How does an antibody grip a surface that is both oily and charged? Our target, a DUF2283 domain-containing protein from Desulfurococcaceae, posed that problem. Its strands displayed leucine, valine, isoleucine and methionine beside several acids and an arginine, with more polar groups in the flanking loops. Covering hydrocarbon is generally favorable, but stripping water from a charge is costly unless a partner replaces it.

The target sequence: MEKKYFIENLGNVWIEYDRQNDILYLHFTTEIGDADEEVLSEDGDVVFRLKEGRLISVMVLNFSEKIGGTII

The starting antibody Fv: VH: EVQLVQSGAEVKKPGSSVKVSCKASGGNFGFSFISWVRQAPGQGLEWMGGIIPVIDKANYAQKFQGRVTITADESTSTAYMELSSLRSEDTAVYYCARSRLDGLGGAESWGQGTLVTVSS VL: NFMLTQPHSVSESPGKTVTISCTRSSGSFGRYGAYWYQQRPGSAPTTVIYRNNKRASGVPDRFSGSIDSSSNSASLTISGLKTEDEADYYCQSSDTPYTNWVFGGGTKLTVL

Predicted structure:
């Protein structure tokens, strides 16, 4: 079954990369939001962070492995 | 609400090791930052290190590098902090603290603390 | 690396307002901001303010936080002081996305 998440405002998208922990953050709010739920993808590589059912950020774990190399 | 319950008080001799546990209930343990913070008698809060369980990545304060090991067991929702080569100045209350994982600024929840006394 | 400096102690009368400062020695507080913790004697810390100005669940609205970028400082303001507010207060900050928590030295608040 396909899972759909609503994003309140696509005009506020920004990206942050944590090189220490190899996590890519995709944020859909102007500030880092207070999630009330986290949902792990089936393969365990992506975390969907929700507030009141709305998607506020996505975390991509082990990001460098997914692009096939070392992050500069 | 997330609750953090720590193991009981310990009395240790100099040169030994201590391992303190921190069991989380509520929230998503894997997608957390679990920090360890200590407080010597009459002193302030001192960060020791922390772990992100889902990626099994621990980071340590420079002062404790080489003496502290922080681990996590997702199956039991429990983090551990082990401090080796104990000295009398390691006598302190040891706290675990948790935040939601989002690139992390500080604690949302605190454990009750574990008193570790190091005396000969 | 940076340091956070707090006054050692502050005091004020019940019903009045107190502000506790926290000055960061280098770099800005950033988007993850400043945190404030309350610790009553013999108890674990509890979170009062997260990310500059947001109150933790259950914290009365007489507690507020702010950032002044010109002085590179965070402030905890407690209005309508009550005797139950007597505690140690710690500010804390970290750099994002890597977390190395730096605590201020703590401020003892006395309510007389």
């Amino acid at each position: 079954m396909e899972k759909k998440y609503f994003i309140e405002n696509l005009g506020n998208v920004w990206i942050e990369y944590d090189r220490q922990n190899d996590i890519l953050y995709l944020h859909f709010t102007t500030e880092i939001g207070d999630a009330d739920e986290e949902v792990l993808s089936e393969d365990g590589d992506v975390v969907f962070r929700l507030k009141e059912g709305r998607l506020i950020s996505v975390m991509v774990l082990n990001f460098s492995e997914k692009i096939g190399g070392t992050i500069i | 609400e997330v609750q953090l319950v720590q193991s009981g008080a310990e009395v240790k001799k100099p040169g030994s090791s201590v391992k303190v546990s921190c069991k989380a209930s509520g929230g998503n343990f894997g997608f957390s930052f679990i920090s360890w913070v200590r407080q010597a008698p009459g002193q302030g809060l001192e960060w020791m290190g922390g772990i992100i369980p889902v990626i099994d990545k621990a980071n340590y304060a420079q002062k404790f590098q080489g003496r502290v090991t922080i681990t996590a067991d997702e199956s039991t929702s429990t983090a551990y902090m082990e401090l080796s080569s104990l000295r009398s100045e390691d006598t302190a209350v040891y706290y675990c603290a948790r935040s939601r994982l989002d690139g992390l600024g500080g604690a949302e929840s605190w454990g009750q603390g574990t008193l570790v006394t190091v005396s000969s | 690396n940076f340091m956070l400096t707090q006054p050692h102690s502050v005091s004020e009368s019940p019903g009045k307002t107190v502000t506790i400062s926290c000055t960061r020695s280098s770099g800005s507080f950033g988007r993850y901001g400043a945190y404030w913790y309350q610790q009553r004697p013999g108890s674990a810390p509890t979170t009062v303010i997260y990310r500059n100005n947001k109150r933790a669940s259950g914290v009365p609205d007489r507690f507020s936080g702010s950032i002044d970028s010109s002085s590179n400082s965070a402030s905890l303001t407690i209005s309508g002081l009550k005797t139950e507010d007597e505690a140690d207060y710690y500010c804390q900050s970290s750099d994002t996305p890597y977390t190395n928590w730096v605590f201020g030295g703590g401020t003892k608040l006395t309510v007389l």

All structures and outcomes here were model predictions, and experiments might tell another story. H: and L: mark the binder's heavy and light chains, and unprefixed residues are the target's. Numbering is sequential along each chain and follows no antibody scheme. Each mutant was built on, and compared with, the current lead.

## H:D102E

With H:D102E in CDR-H3, predicted affinity fell. H:Asp102 had lain against Arg49 and formed a salt bridge with it. Glutamate kept the charge and added a methylene, so charge alone was apparently not enough. The mutant could not be placed reliably, and the starting design remained the current lead.

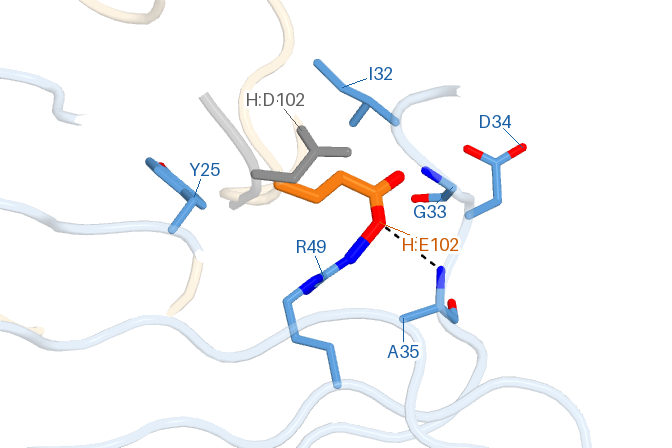
H:D102E near Tyr25, Asp34 and Arg49, with the old side chain gray, the new one orange and target residues blue. Each close-up shows one of several predicted models, with close polar atoms joined by dashes; the text counts only contacts that most of the models share.

## L:P97N

We assessed L:P97N in CDR-L3, and the computed verdict was detrimental. L:Pro97 had only grazed Glu16 and Asp18, and the asparagine's position was uncertain. Proline restricts the backbone, so it may have mattered more for loop shape than for contact.

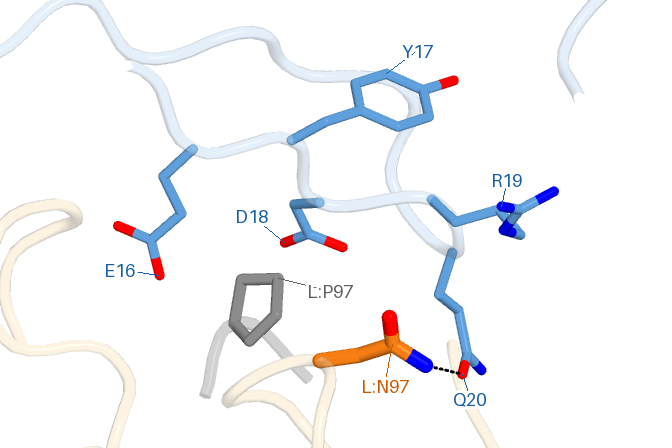
L:P97N beside the target stretch from Glu16 to Gln20.

## H:K57Y

Mutant H:K57Y was predicted to be a compromised binder. In CDR-H2, H:Lys57 had brushed Gln20 and Asn21. The swap traded a flexible cation for a bulky ring, but without a dependable pose, those faint contacts left the loss unexplained.

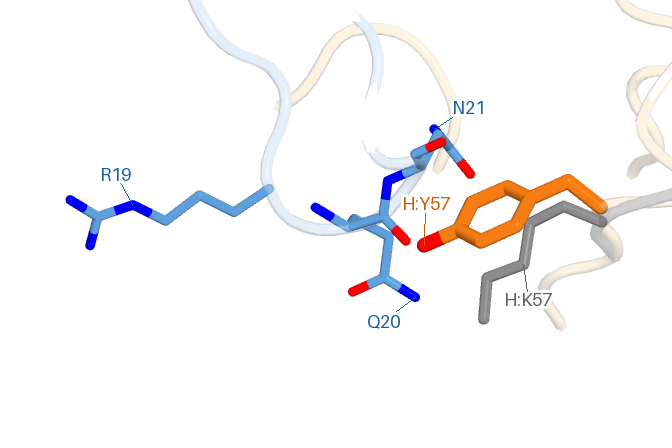
H:K57Y laid onto the earlier design's pose, near Arg19, Gln20 and Asn21.

## H:G103K

H:G103K modified CDR-H3, and modelled affinity dropped. H:Gly103 had made only glancing contact with Tyr25, and where the lysine would sit was unclear. Glycine fits tight spaces and unusual backbone angles, either of which might have excluded a long side chain.

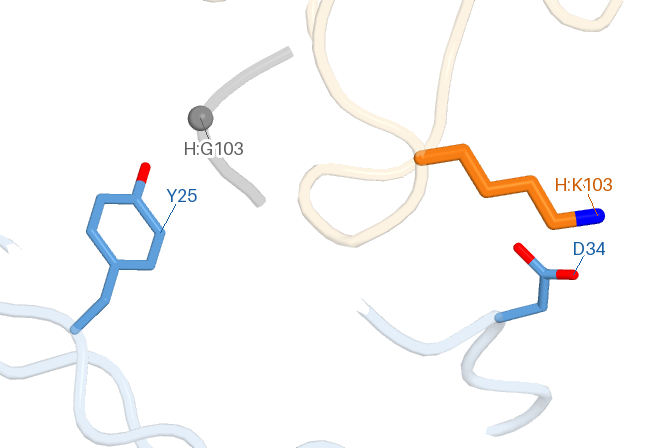
H:G103K laid onto the earlier design's pose, with Tyr25 and Asp34.

## H:N59S

For H:N59S in CDR-H2, the predicted effect was detrimental. H:Asn59 had rested against Gln20 and hydrogen-bonded to it. The shorter serine perhaps could not reach that target loop, although its placement was too doubtful to tell.

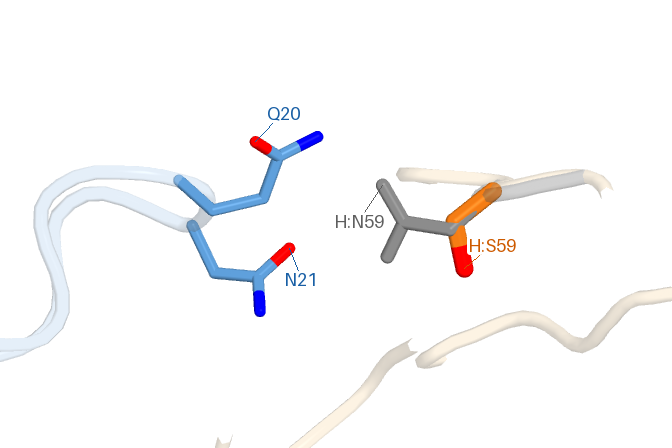
H:N59S laid onto the earlier design's pose, beside Gln20 and Asn21.

## L:Y32F

Mutant L:Y32F was modelled as roughly equivalent to the current lead. In CDR-L1, L:Tyr32 had hydrogen-bonded to Glu16 and packed against both Glu16 and Ile32. Phenylalanine, lacking the hydroxyl, merely skimmed Glu16. The bond may have added little, as often happens when water competes for the same groups. The tyrosine stayed.

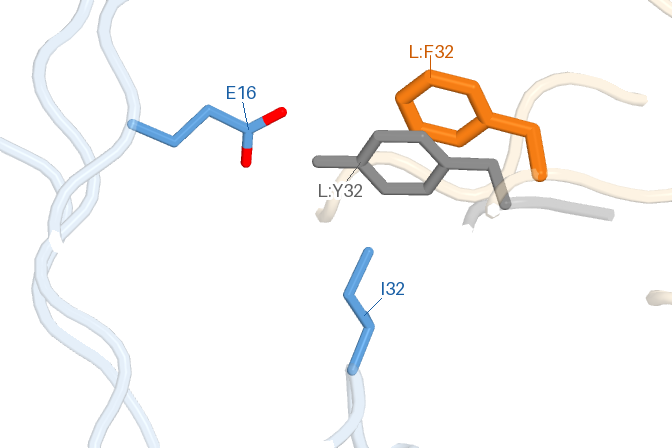
L:Y32F with Glu16 and Ile32.

## L:Y50W

L:Y50W altered the light-chain framework, and expected affinity fell. L:Tyr50 had leaned on Asp34 and made a hydrogen bond to it. No trustworthy pose emerged for tryptophan, whose larger ring may have been hard to accommodate beside that acidic loop residue.

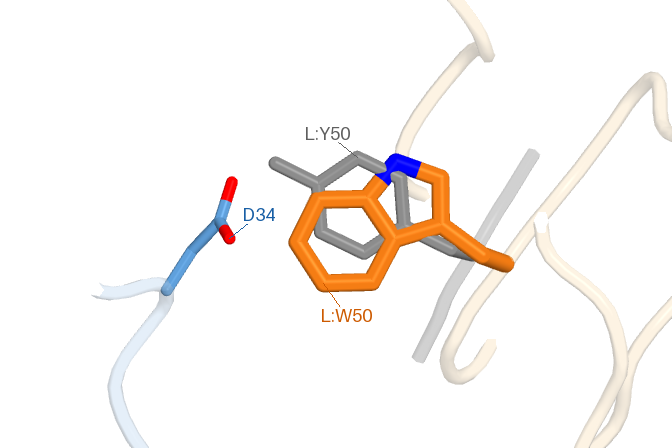
L:Y50W beside Asp34.

## L:T96S

For L:T96S in CDR-L3, the computed verdict was inconsequential. L:Thr96 had held no steady target contact, and the serine could not be located with confidence. Losing a methyl group there seemed to matter little, and the starting design was still the current lead.

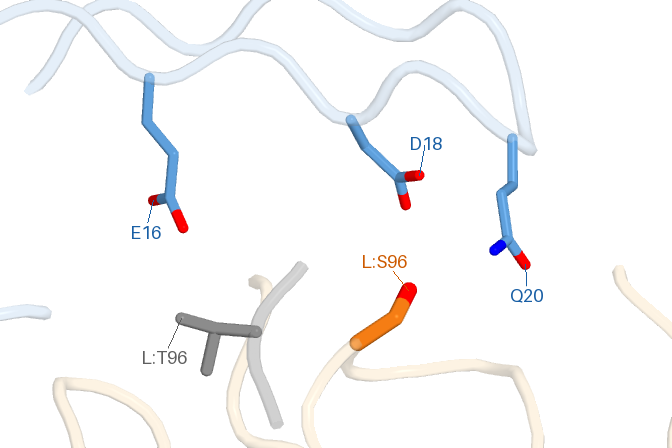
L:T96S with Glu16, Asp18 and Gln20.

## H:F31L

Mutant H:F31L was predicted to be a greatly improved binder, and it became the current lead. In CDR-H1, H:Phe31 had covered Leu40 and Val47, whereas leucine sat against Glu38 and Val47. Elsewhere, H:Val54 gained contact with Leu40 and H:Leu104 with Ile32, while H:Asp102 lost its salt bridge to Arg49 and L:Tyr32 its packing with Ile32. A smaller, branched hydrophobe may have fitted these strands better and let the other loops resettle.

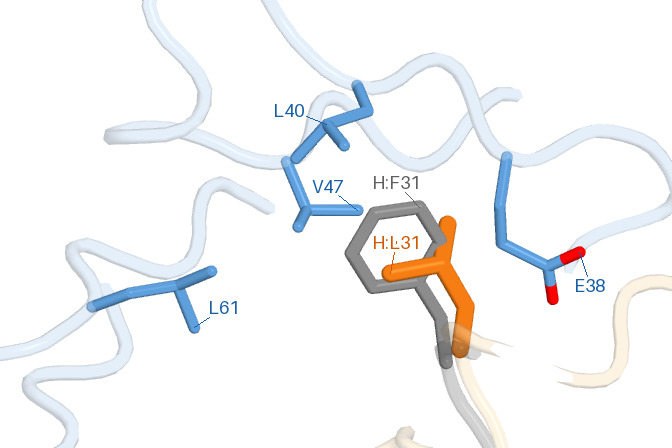
H:F31L among Glu38, Leu40, Val47 and Leu61.

## L:Y50D

With the framework swap L:Y50D, predicted affinity rose, and the aspartate was carried forward. The tyrosine's hydrogen bond to Asp34 disappeared, and L:Asp50 made no lasting target contact, but L:Lys54 gained a salt bridge to Asp34. The benefit was therefore probably indirect, with the smaller acid perhaps making room for that lysine or orienting it. It came despite lost packing between H:Val54 and Leu40 and between L:Arg31 and Ile32, and a lost hydrogen bond from H:Arg100 to the Ala35 backbone.

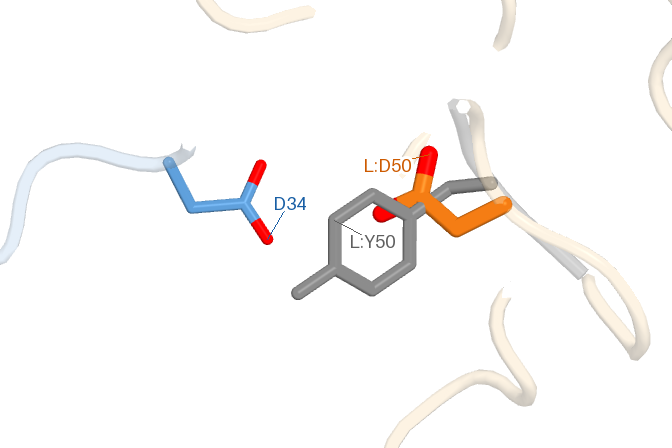
L:Y50D beside Asp34.

## H:G103S

We assessed H:G103S, and the prediction was strongly detrimental. Glycine had lightly touched Glu16 and Tyr25; serine did the same and also grazed Ile32. H:Arg100 regained its bond to the Ala35 backbone, while H:Leu101 lost contact with Ile23. These modest shifts hardly explained so large a drop. Since lysine had also fared poorly here, CDR-H3 may have needed glycine's backbone freedom or tiny size.

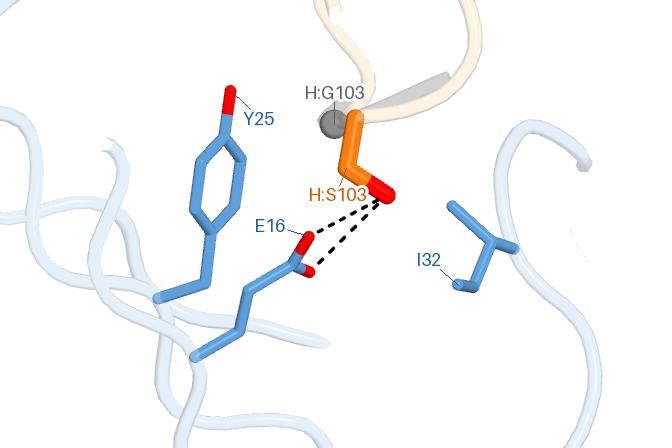
H:G103S with Glu16, Tyr25 and Ile32.

## H:I55R

Mutant H:I55R was modelled as a severely compromised binder. From CDR-H2, H:Ile55 had nestled against Asn21, Ile23 and Leu61. Arginine had no reliable placement, but a likely cost was bringing a charge onto the hydrocarbon of Ile23 and Leu61.

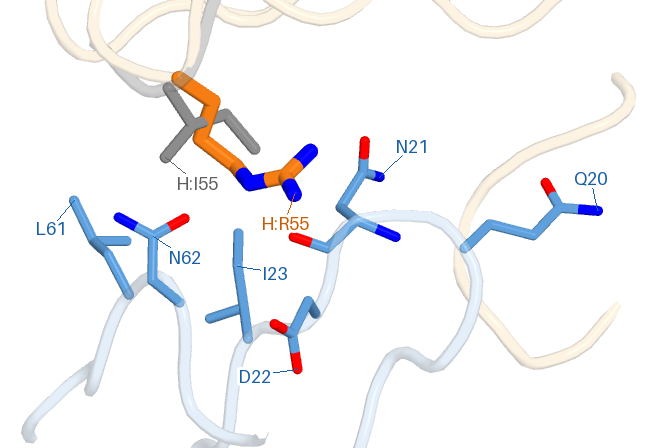
H:I55R near Asn21, Asp22, Ile23 and Leu61.

## H:I52T

When H:I52T modified CDR-H2, computed affinity fell sharply. H:Ile52 had pressed against Asn21, whereas the smaller, more polar threonine kept no steady hold on the target. Even beside a polar partner, nonpolar bulk seemed to matter.

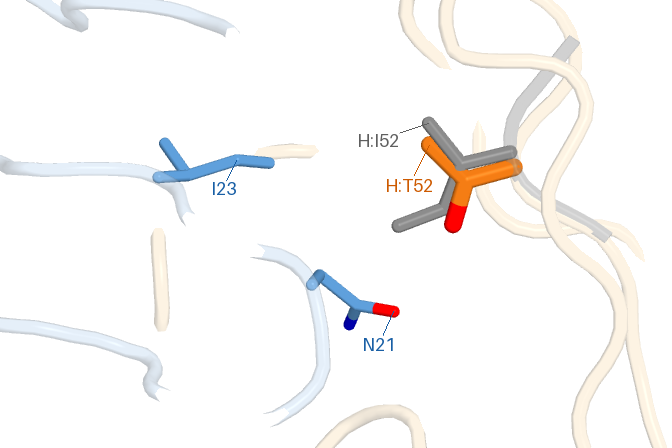
H:I52T with Asn21 and Ile23.

## L:K54N

For L:K54N in CDR-L2, the predicted verdict was detrimental. L:Lys54 had formed a salt bridge with Asp34, and the shorter, neutral asparagine found no regular partner. That supported the idea that this acid was best met by a long, positive side chain.

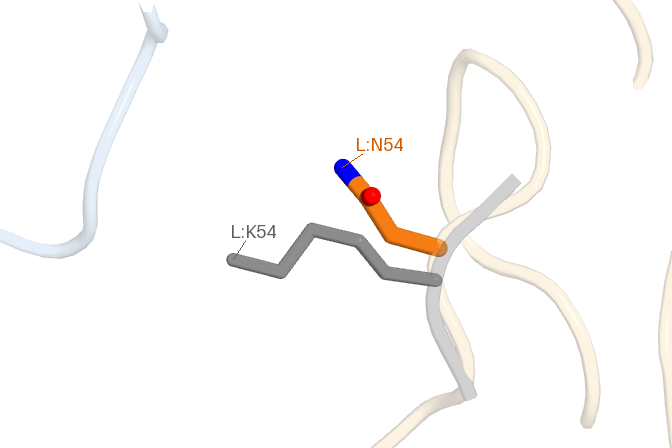
L:K54N, with the old binder laid onto the new pose and no target residue near enough to draw.

## H:L101D

Mutant H:L101D was predicted to be a far poorer binder. In CDR-H3, H:Leu101 had lain across Ile23 and Met59. The aspartate's position was unresolved, but burying a carboxylate against those oily side chains would probably have cost hydration and returned little.

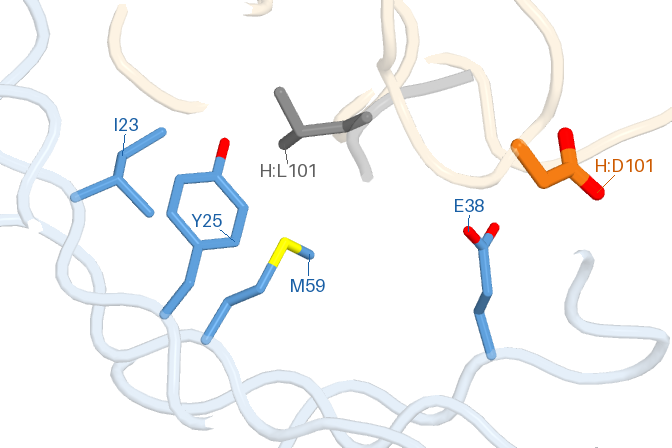
H:L101D laid onto the earlier design's pose, with Ile23, Tyr25, Glu38 and Met59.

## H:D102A

With H:D102A, predicted affinity rose, and this mutant became the current lead. H:Asp102, its salt bridge already gone, had been only skirting Tyr25, His27, Ile32, Arg49 and Met59. Alanine tucked against Glu38 and Arg49 and made a backbone hydrogen bond to Arg49. A small, neutral residue perhaps approached Glu38 more easily than an acid could, which would also fit the earlier glutamate result.

Elsewhere, H:Leu31 exchanged Val47 for Leu40, H:Leu104 gained Tyr25, and H:Val54 lost Leu61. H:Arg100 recovered its bond to the Ala35 backbone and gave up a salt bridge with Asp34.

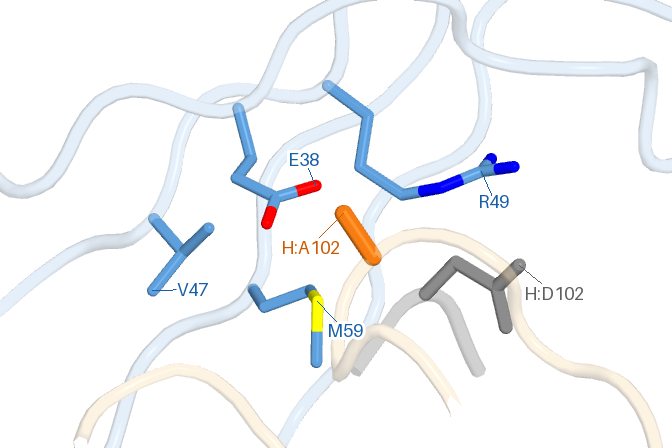
H:D102A, with the old binder laid onto the new pose, among Glu38, Val47, Arg49 and Met59.

## The interface as a whole

The best design overall carried H:F31L + L:Y50D + H:D102A. It was predicted to bind far better than the start, with moderate confidence in its modelled interface.

Its sequence: VH: EVQLVQSGAEVKKPGSSVKVSCKASGGNFGLSFISWVRQAPGQGLEWMGGIIPVIDKANYAQKFQGRVTITADESTSTAYMELSSLRSEDTAVYYCARSRLAGLGGAESWGQGTLVTVSS VL: NFMLTQPHSVSESPGKTVTISCTRSSGSFGRYGAYWYQQRPGSAPTTVIDRNNKRASGVPDRFSGSIDSSSNSASLTISGLKTEDEADYYCQSSDTPYTNWVFGGGTKLTVL

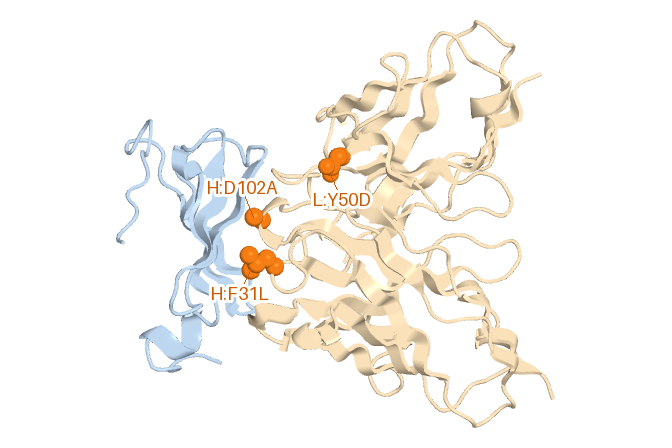
The whole final complex, with the target pale blue, the binder pale orange and the side chains of H:F31L + L:Y50D + H:D102A as orange spheres.

So what did this target want? Over its strands, the predictions favored aliphatic side chains: H:Leu31 on Leu40, H:Ile55 on Ile23 and Leu61, and H:Leu101 on Met59. At the Asn21 loop, they favored the bulk of H:Ile52 and the hydrogen-bonding amide of H:Asn59. CDR-H3 did best with the small H:Ala102 and H:Gly103, while Asp34 was best served by the positive L:Lys54, with aspartate preferred to a ring at L:50. H:Arg100 and L:Arg51 also paired with Glu38 and Asp34, and H:Leu104 covered Tyr25, Ile32 and Arg49, though none of the three was varied.

The predictions argued against putting charge at H:55 or H:101, shortening H:52, H:59 or L:54, and replacing H:Gly103 or L:Pro97. They favored a binder that met hydrocarbon with well-fitted hydrocarbon, offered cations to Asp34 and Glu38, and stayed small in the middle of CDR-H3.